The starting design is a 119-residue nanobody against a bacterial response regulator. Its three complementarity-determining regions (CDRs) sit over two helix ends and the loops that follow them, with CDR2 also reaching the target's last helix. All structures and outcomes here are computed rather than measured, and real binding may differ.

Target: MKTSLRALLVEDSEDDAMLVVRQLRDSGYTVTWERVETAGTMRAALDRRTWDIVICDYQLPSFDGLAALRLLHEAGLDLPVIIVSGTIGEDIAVGAMKAGAHDYLMKGQLARLAPAVERELREAASRRERRLVG

Starting design: QVQLQESGGGLVQAGGSLRLSCAASGIIFNIHRMAWYRQTPGKQRERIAIISIEGNIYYVDSVKGRFTISRDDAKNTMYLQMNSLIPEDTAVYYCNLQLARGGEIDHFWGRGTQVTVSS

Predicted structure:
Amino acid sequence: MKTSLRALLVEDSEDDAMLVVRQLRDSGYTVTWERVETAGTMRAALDRRTWDIVICDYQLPSFDGLAALRLLHEAGLDLPVIIVSGTIGEDIAVGAMKAGAHDYLMKGQLARLAPAVERELREAASRRERRLVG
Amino acid sequence: QVQLQESGGGLVQAGGSLRLSCAASGIIFNIHRMAWYRQTPGKQRERIAIISIEGNIYYVDSVKGRFTISRDDAKNTMYLQMNSLIPEDTAVYYCNLQLARGGEIDHFWGRGTQVTVSS
């Protein structure tokens, strides 16, 4: 009995993307995923497929997490976004949340990823349900 | 079978207004993302306004404040109110419906309606 998850990974490292995917699979998800690292490829992925969640590296050379949040809004989407970073610090966590991320994790703490994903999916579904009822 | 039909295009002087309509048949509008696109000759089709299934609305910067997207669920019709038109708004305008099925998104398009803004 495995829960299906469609995850869009905003990440320039294939190895780091695979660590995220493995953690989700080890936690019981059947993961469909795509890695994007530019605005153009992210926009194409959002137009082509539905996604349940975005997992985003905090800082990429040419495309940061704030730009990713803007692209979601431009696509008419209210998807959960979790920032995952190799950088340690409360200032980084605060910055990510201030920029509109739904949660923040360190890459060394990926064991916490599945509970965070589960919570954010539930909260997103609750927001959707309230609008449809209203 | 899904059909989208745009209407309301035409010729208008700069500074004027037009209201575009998109009527749908064969599908219920209000459970899908709906968008307006436009295309000028020699350029790619551009999404300019979108309504999410949650009812959230987004506009590109070039039309924000001038264009208003809306829909009437009872009439199964989407609208684009275009105010303060400028010659750069001249384009074919397309209605777009985005159906999510099985993890993929199918796009349905109308035939388009021409908007021409004269100086």
């Amino acid at each position: 009995m495995k829960t299906s998850l469609r995850a869009l990974l905003v990440e320039d490292s294939e190895d780091d993307a695979m660590l995220v995917v493995r953690q989700l699979r080890d936690s019981g998800y059947t993961v469909t995923w795509e890695r994007v690292e530019t605005a153009g490829t992210m926009r194409a992925a959002l137009d082509r497929r539905t996604w349940d969640i975005v997992i985003c590296d905090y800082q990429l050379p040419s495309f940061d997490g704030l730009a990713a949040l803007r692209l979601l809004h431009e696509a008419g989407l209210d998807l959960p976004v979790i920032i995952v970073s190799g950088t340690i610090g409360e200032d980084i966590a605060v910055g990510a949340m201030k920029a509109g991320a739904h949660d923040y994790l360190m890459k060394g703490q990926l064991a916490r990823l599945a509970p965070a994903v589960e919570r954010e999916l539930r909260e997103a579904a609750s927001r959707r349900e309230r609008r449809l009822v209203g | 079978q899904v059909q989208l039909q745009e209407s309301g295009g035409g010729l208008v002087q700069a500074g004027g207004s037009l209201r575009l309509s998109c009527a749908a048949s064969g599908i219920i509008f209000n459970i899908h993302r709906m968008a307006w696109y436009r295309q000028t000759p020699g350029k790619q089709r551009e999404r300019i306004a979108i309504i999410s299934i949650e009812g959230n609305i987004y506009y590109v910067d070039s039309v924000k404040g001038r264009f208003t997207i809306s829909r009437d669920d009872a009439k199964n019709t989407m609208y684009l109110q275009m105010n303060s038109l400028i010659p750069e708004d001249t384009a074919v305008y397309y209605c777009n419906l985005q159906l999510a099925r099985g993890g993929e998104i199918d796009h349905f398009w109308g035939r388009g309606t021409q908007v021409t803004v004269s100086s």

Numbering is sequential along each chain, not an antibody scheme. CDR3 lies along target Asp47 to Thr50, while CDR1 and CDR2 meet target His73 to Leu77. Every substitution is in the binder and is judged against the parent, the best design so far.

## Variant 1

In CDR2, Ser52 rests against target Gly76 and Ile53 makes no lasting contact. What does p.Ser52Arg + p.Ile53Val do?

Prediction: The pair is computed to be favorable, and this variant becomes the parent. Arg52 meets target Leu77, and Val53 grazes target Leu132. Binder Arg33 trades contact with target Leu77 for a salt bridge to Asp47, while binder His32 and Glu54 reach target Thr50 and Arg128, respectively. This wider engagement may explain the gain, but neither substitution can be credited alone.

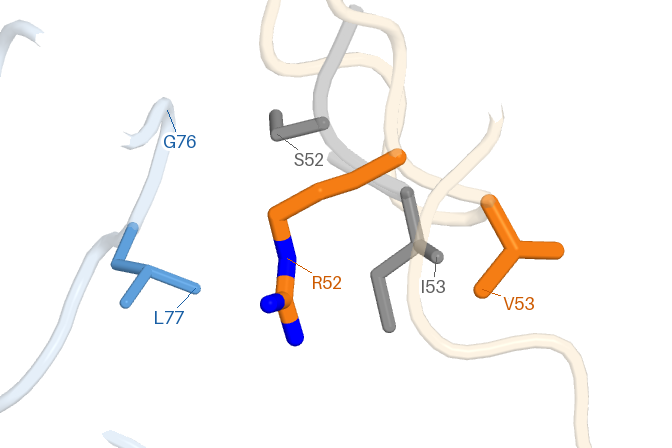
p.Ser52Arg + p.Ile53Val, with old side chains gray, new ones orange, and target Gly76 and Leu77 blue. Only one of the repeated predictions is pictured each time, with dashes for its possible hydrogen bonds; the text follows the consensus of the predictions, so the two can differ.

## Variant 2

In CDR3, Gly103 and Ile105 form backbone-to-backbone hydrogen bonds with target Thr50 and Arg48, respectively, and Ile105 nestles against target Asp47 to Thr50. How does p.Gly103Asn + p.Ile105Thr fare?

Prediction: It is computed to be strongly unfavorable, with no reliable binding pose. Losing glycine's flexibility, isoleucine's nonpolar bulk, or both may disrupt the backbone pairing.

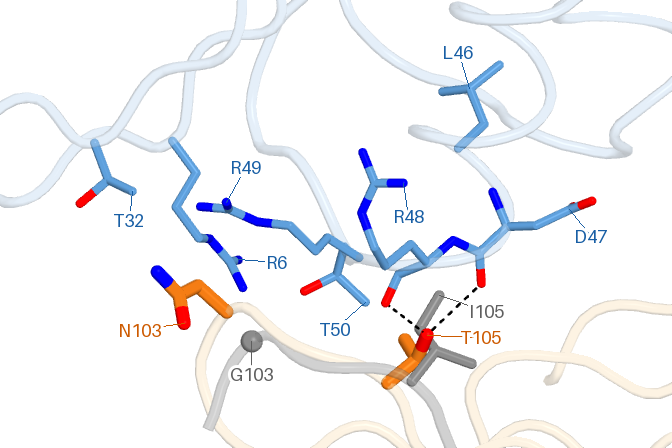
p.Gly103Asn + p.Ile105Thr beside target Leu46 to Thr50.

## Variant 3

CDR2's Tyr58 lies against target His73 and Glu74, and Ile105 against target Asp47 to Thr50. What follows from p.Tyr58Lys + p.Ile105Val?

Prediction: The combination is computed to be highly unfavorable, and the binder's placement becomes uncertain. Either patch may lose packing.

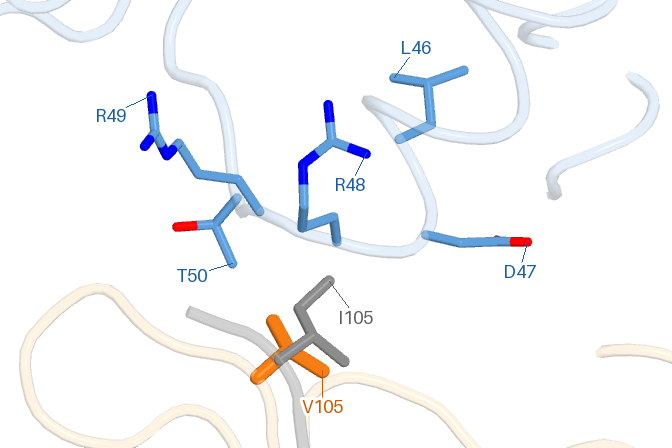
p.Ile105Val overlaid on the parent's pose, near target Leu46 to Thr50.

## Variant 4

CDR1's Arg33 forms a salt bridge with target Asp47 and a hydrogen bond to the backbone of target Ala75. What about p.Arg33Ile?

Prediction: This is computed to be very unfavorable. No dependable pose emerges, plausibly because isoleucine's side chain can make neither polar interaction.

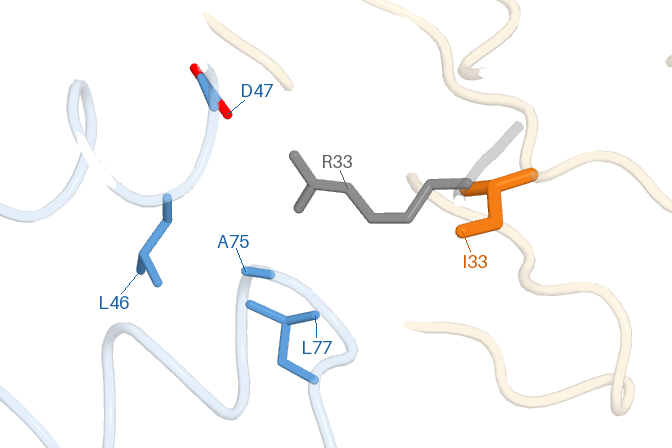
p.Arg33Ile with target Leu46, Asp47, Ala75 and Leu77.

## Variant 5

Ile105 fits against target Asp47 to Thr50. Does p.Ile105Leu matter?

Prediction: The effect is computed to be roughly neutral, so the parent stays. Leucine keeps the packing and the backbone bond to target Arg48, probably because it is equally large and nonpolar. Binder Arg52 replaces Arg33 in bonding to target Ala75, and binder Arg33 and Arg47 lose their salt bridges to target Asp47, without an evident net cost.

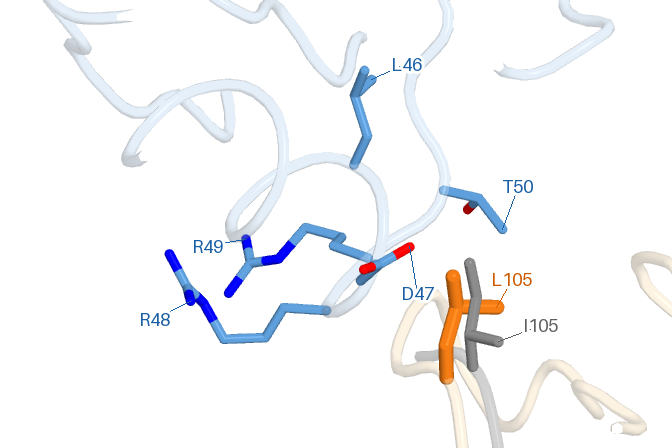
p.Ile105Leu against target Leu46 to Thr50.

## Variant 6

Gly103 pairs its backbone with that of target Thr50. What happens with p.Gly103Leu?

Prediction: Leucine is computed to be unfavorable, leaving the pose in doubt. A side chain here may crowd the target or restrict the loop's shape.

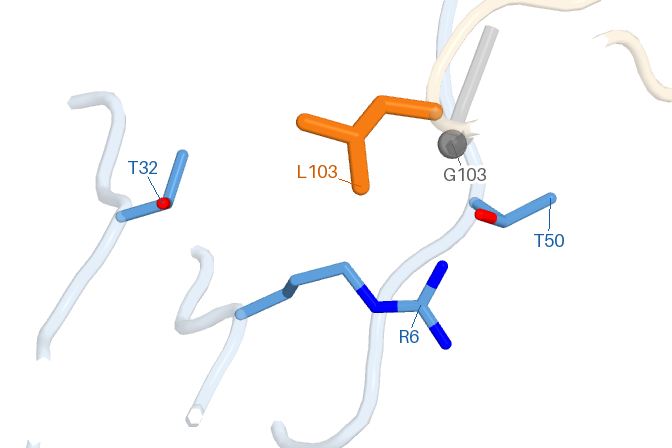
p.Gly103Leu near target Arg6, Thr32 and Thr50.

## Variant 7

Ile105 contacts target Asp47 to Thr50. How does p.Ile105His compare?

Prediction: Histidine is computed to be strongly unfavorable, and the binder cannot be placed reliably. A flat, polar ring probably fits this spot less well than an aliphatic chain.

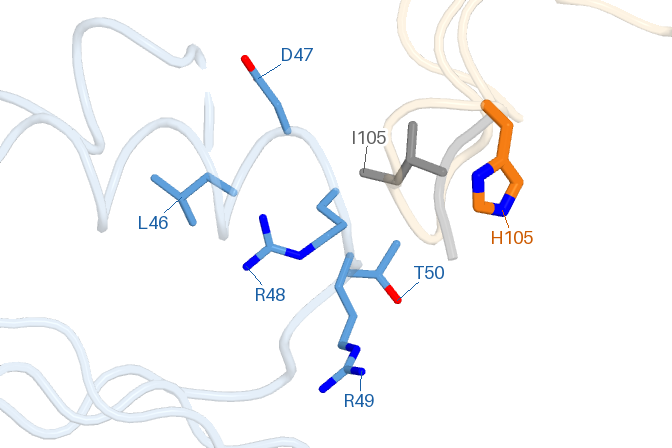
p.Ile105His overlaid on the parent's pose, beside target Leu46 to Thr50.

## Variant 8

Tyr58 leans on target His73 and Glu74. What is the effect of p.Tyr58Arg?

Prediction: It is computed to be very unfavorable, with no settled pose. Although arginine could in principle pair with target Glu74, the aromatic ring's packing seems to matter more.

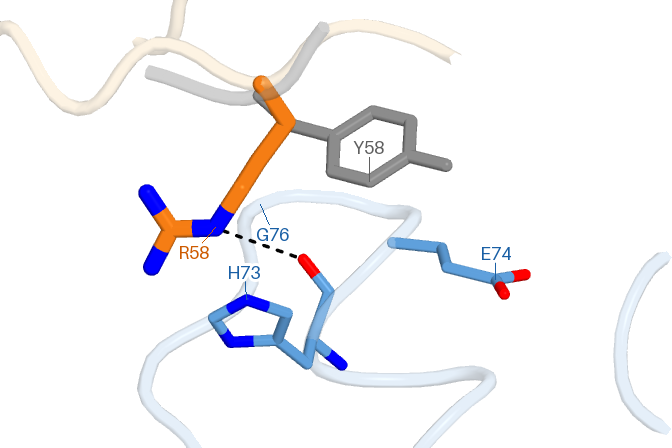
p.Tyr58Arg with target His73, Glu74 and Gly76.

## Variant 9

Arg33 bonds to target Asp47 and Ala75, while Ile105 covers target Asp47 to Thr50. What does p.Arg33Tyr + p.Ile105Arg bring?

Prediction: Together they are computed to be highly unfavorable, and the interface is unresolved. Removing a charge near target Asp47 or adding one near target Arg48 and Arg49 could be responsible.

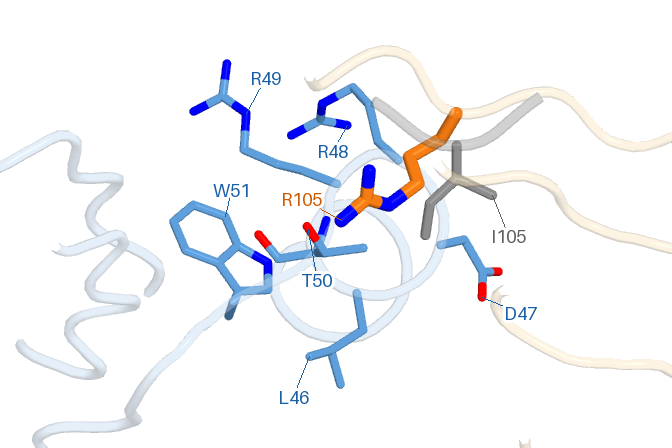
p.Ile105Arg overlaid on the parent's pose, near target Leu46 to Trp51.

## Variant 10

With Ile105 lying along target Asp47 to Thr50, how does p.Ile105Tyr fare?

Prediction: Tyrosine is computed to be strongly unfavorable and yields no trustworthy pose. Its ring may be too bulky to let the backbones pair.

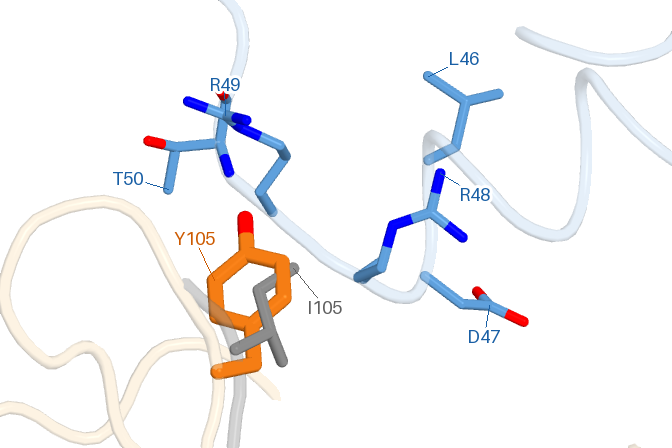
p.Ile105Tyr beside target Leu46 to Thr50.

## Variant 11

CDR2's Glu54 sits against target Arg128. What comes of p.Glu54Trp?

Prediction: The substitution is computed to be very unfavorable, and the pose becomes uncertain. A large neutral ring likely suits this arginine-rich helix less well than an acidic side chain.

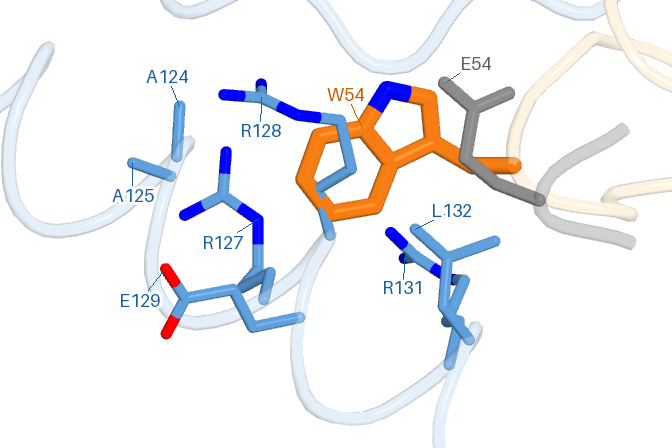
p.Glu54Trp overlaid on the parent's pose, near target Arg128, Arg131 and Leu132.

## Variant 12

Arg33 engages target Asp47 and Ala75, and Tyr58 meets target His73 and Glu74. What about p.Arg33Leu + p.Tyr58Ala?

Prediction: This pair is computed to be unfavorable. Leu33 holds no consistent contact, and Ala58 only skims target His73 to Gly76. Binder Arg52 gains hydrogen bonds to the backbones of target Ala75 and Gly76, which may cushion the loss.

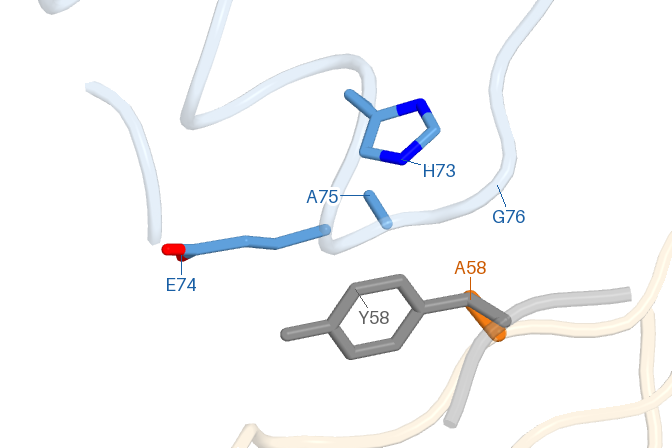
p.Tyr58Ala with target His73 to Gly76.

## Variant 13

Arg33 links target Asp47 and Ala75. How does p.Arg33Pro compare?

Prediction: Proline is computed to be highly unfavorable, with no reliable placement. It offers neither of arginine's polar bonds and may also distort the binder's backbone.

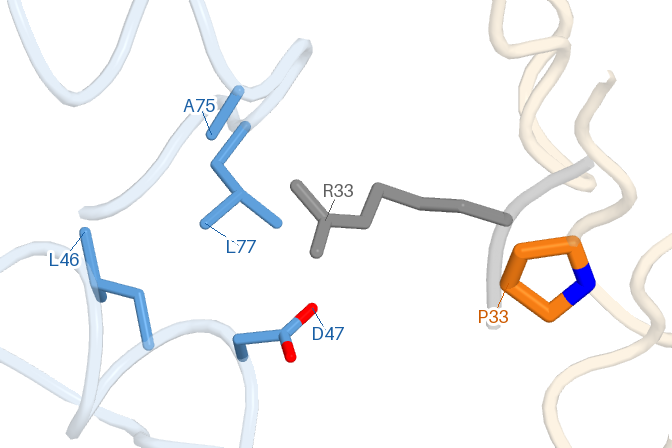
p.Arg33Pro near target Leu46, Asp47, Ala75 and Leu77.

## Variant 14

Ile105 rests on target Asp47 to Thr50, and CDR3's His107 hydrogen-bonds to the backbone of target Asp47. What does p.Ile105Lys + p.His107Thr do?

Prediction: The result is computed to be strongly unfavorable, and no clear pose remains. Nearby target arginines may repel lysine, or threonine may be too short to keep histidine's bond.

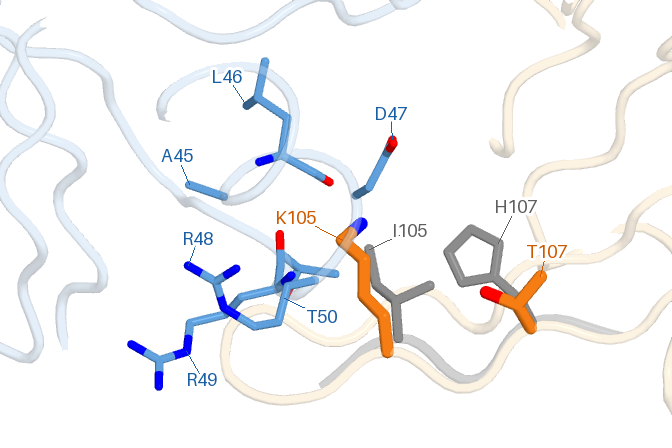
p.Ile105Lys + p.His107Thr overlaid on the parent's pose, beside target Ala45 to Thr50.

## Variant 15

CDR2's Asn56 brushes target Gly76, Leu77, Asp78 and Arg131. What happens with p.Asn56Ile?

Prediction: Isoleucine is computed to be strongly favorable and joins Arg52 and Val53 in the new parent. It packs against target Gly76 and Arg131, whose exposed backbone and long side-chain stem, respectively, probably suit a nonpolar partner. The gain comes despite binder Arg52 now lying near the like-charged target Arg128.

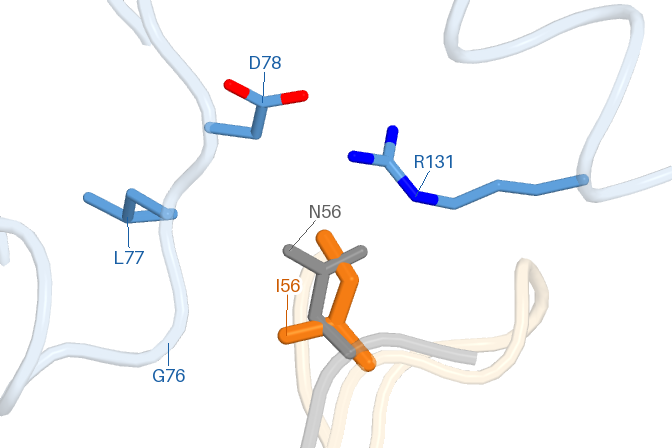
p.Asn56Ile with target Gly76, Leu77, Asp78 and Arg131.

## Variant 16

CDR3's Ala100 lightly touches target Thr50. What follows from p.Ala100Asn?

Prediction: It is computed to be very unfavorable, leaving the pose unreliable. So slight a contact does not explain this, though a larger, polar residue might reshape the loop.

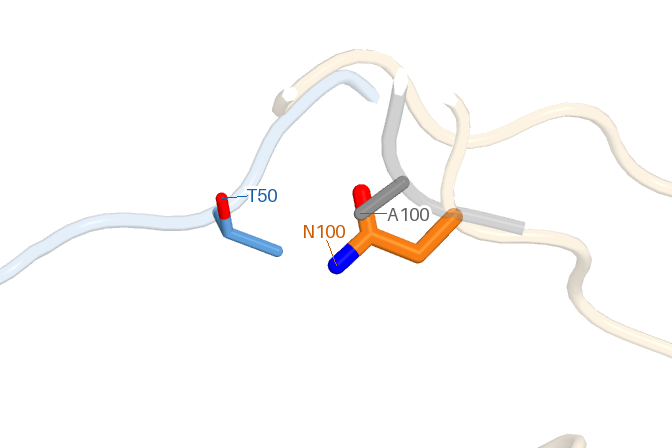
p.Ala100Asn beside target Thr50.

## Variant 17

Val53 grazes target Arg128 and Leu132, and Ile105 lies against target Asp47 to Thr50. How does p.Val53Asn + p.Ile105Leu fare?

Prediction: The pair is computed to be strongly unfavorable. Leu105 keeps isoleucine's contacts, and Asn53 still grazes target Leu132. Binder Arg52 is no longer near target Arg128, and binder Glu54 loses its packing and salt bridge there. Since p.Ile105Leu alone is about neutral in the earlier parent, Asn53 is the likelier cause, perhaps by shifting CDR2.

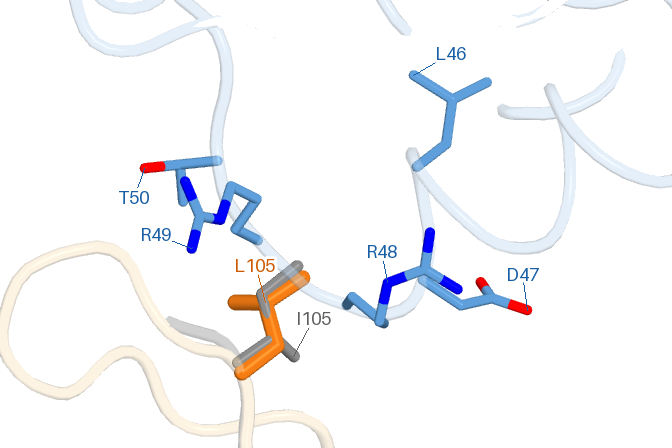
p.Ile105Leu near target Leu46 to Thr50.

## The resulting design

The best design is variant 15, carrying p.Ser52Arg + p.Ile53Val + p.Asn56Ile. It is computed to be far more favorable than the start, and its interface is predicted with confidence.

Final design: QVQLQESGGGLVQAGGSLRLSCAASGIIFNIHRMAWYRQTPGKQRERIAIIRVEGIIYYVDSVKGRFTISRDDAKNTMYLQMNSLIPEDTAVYYCNLQLARGGEIDHFWGRGTQVTVSS

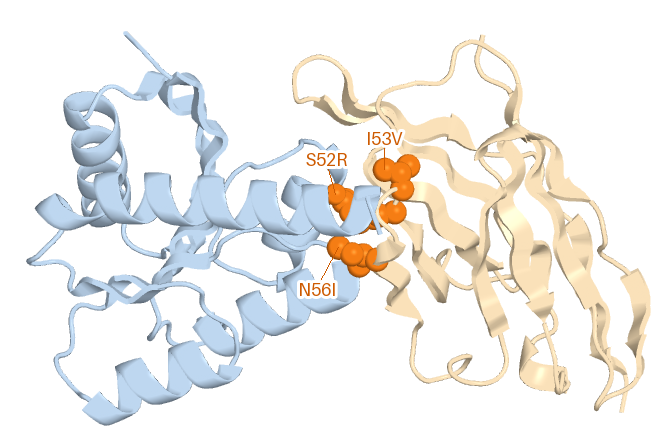
The final complex, with the target pale blue, the binder pale orange and the substituted side chains as orange spheres.

## What this target wants

Along target Asp47 to Thr50, the predictions favor a CDR3 that pairs backbone to backbone, with glycine at 103 and isoleucine or leucine at 105. Binder His107 bonds to target Asp47, and binder Glu104 forms a salt bridge with target Arg49, though neither is tested alone.

Around target His73 to Gly76, they favor an aromatic tyrosine at binder position 58, a nonpolar isoleucine at 56, and an arginine at 33 that can also reach target Asp47. Facing target Arg128 and Arg131, they favor an acidic Glu54, flanked by Arg52 and Val53, whose benefit is seen only as a pair.

In the binder, the predictions argue against rings at 105, uncharged replacements such as isoleucine or proline at 33, arginine at 58, tryptophan at 54, and larger residues at 100 or 103. Positive charge at 105 and asparagine at 53 also look unfavorable, although that evidence comes only from combined substitutions.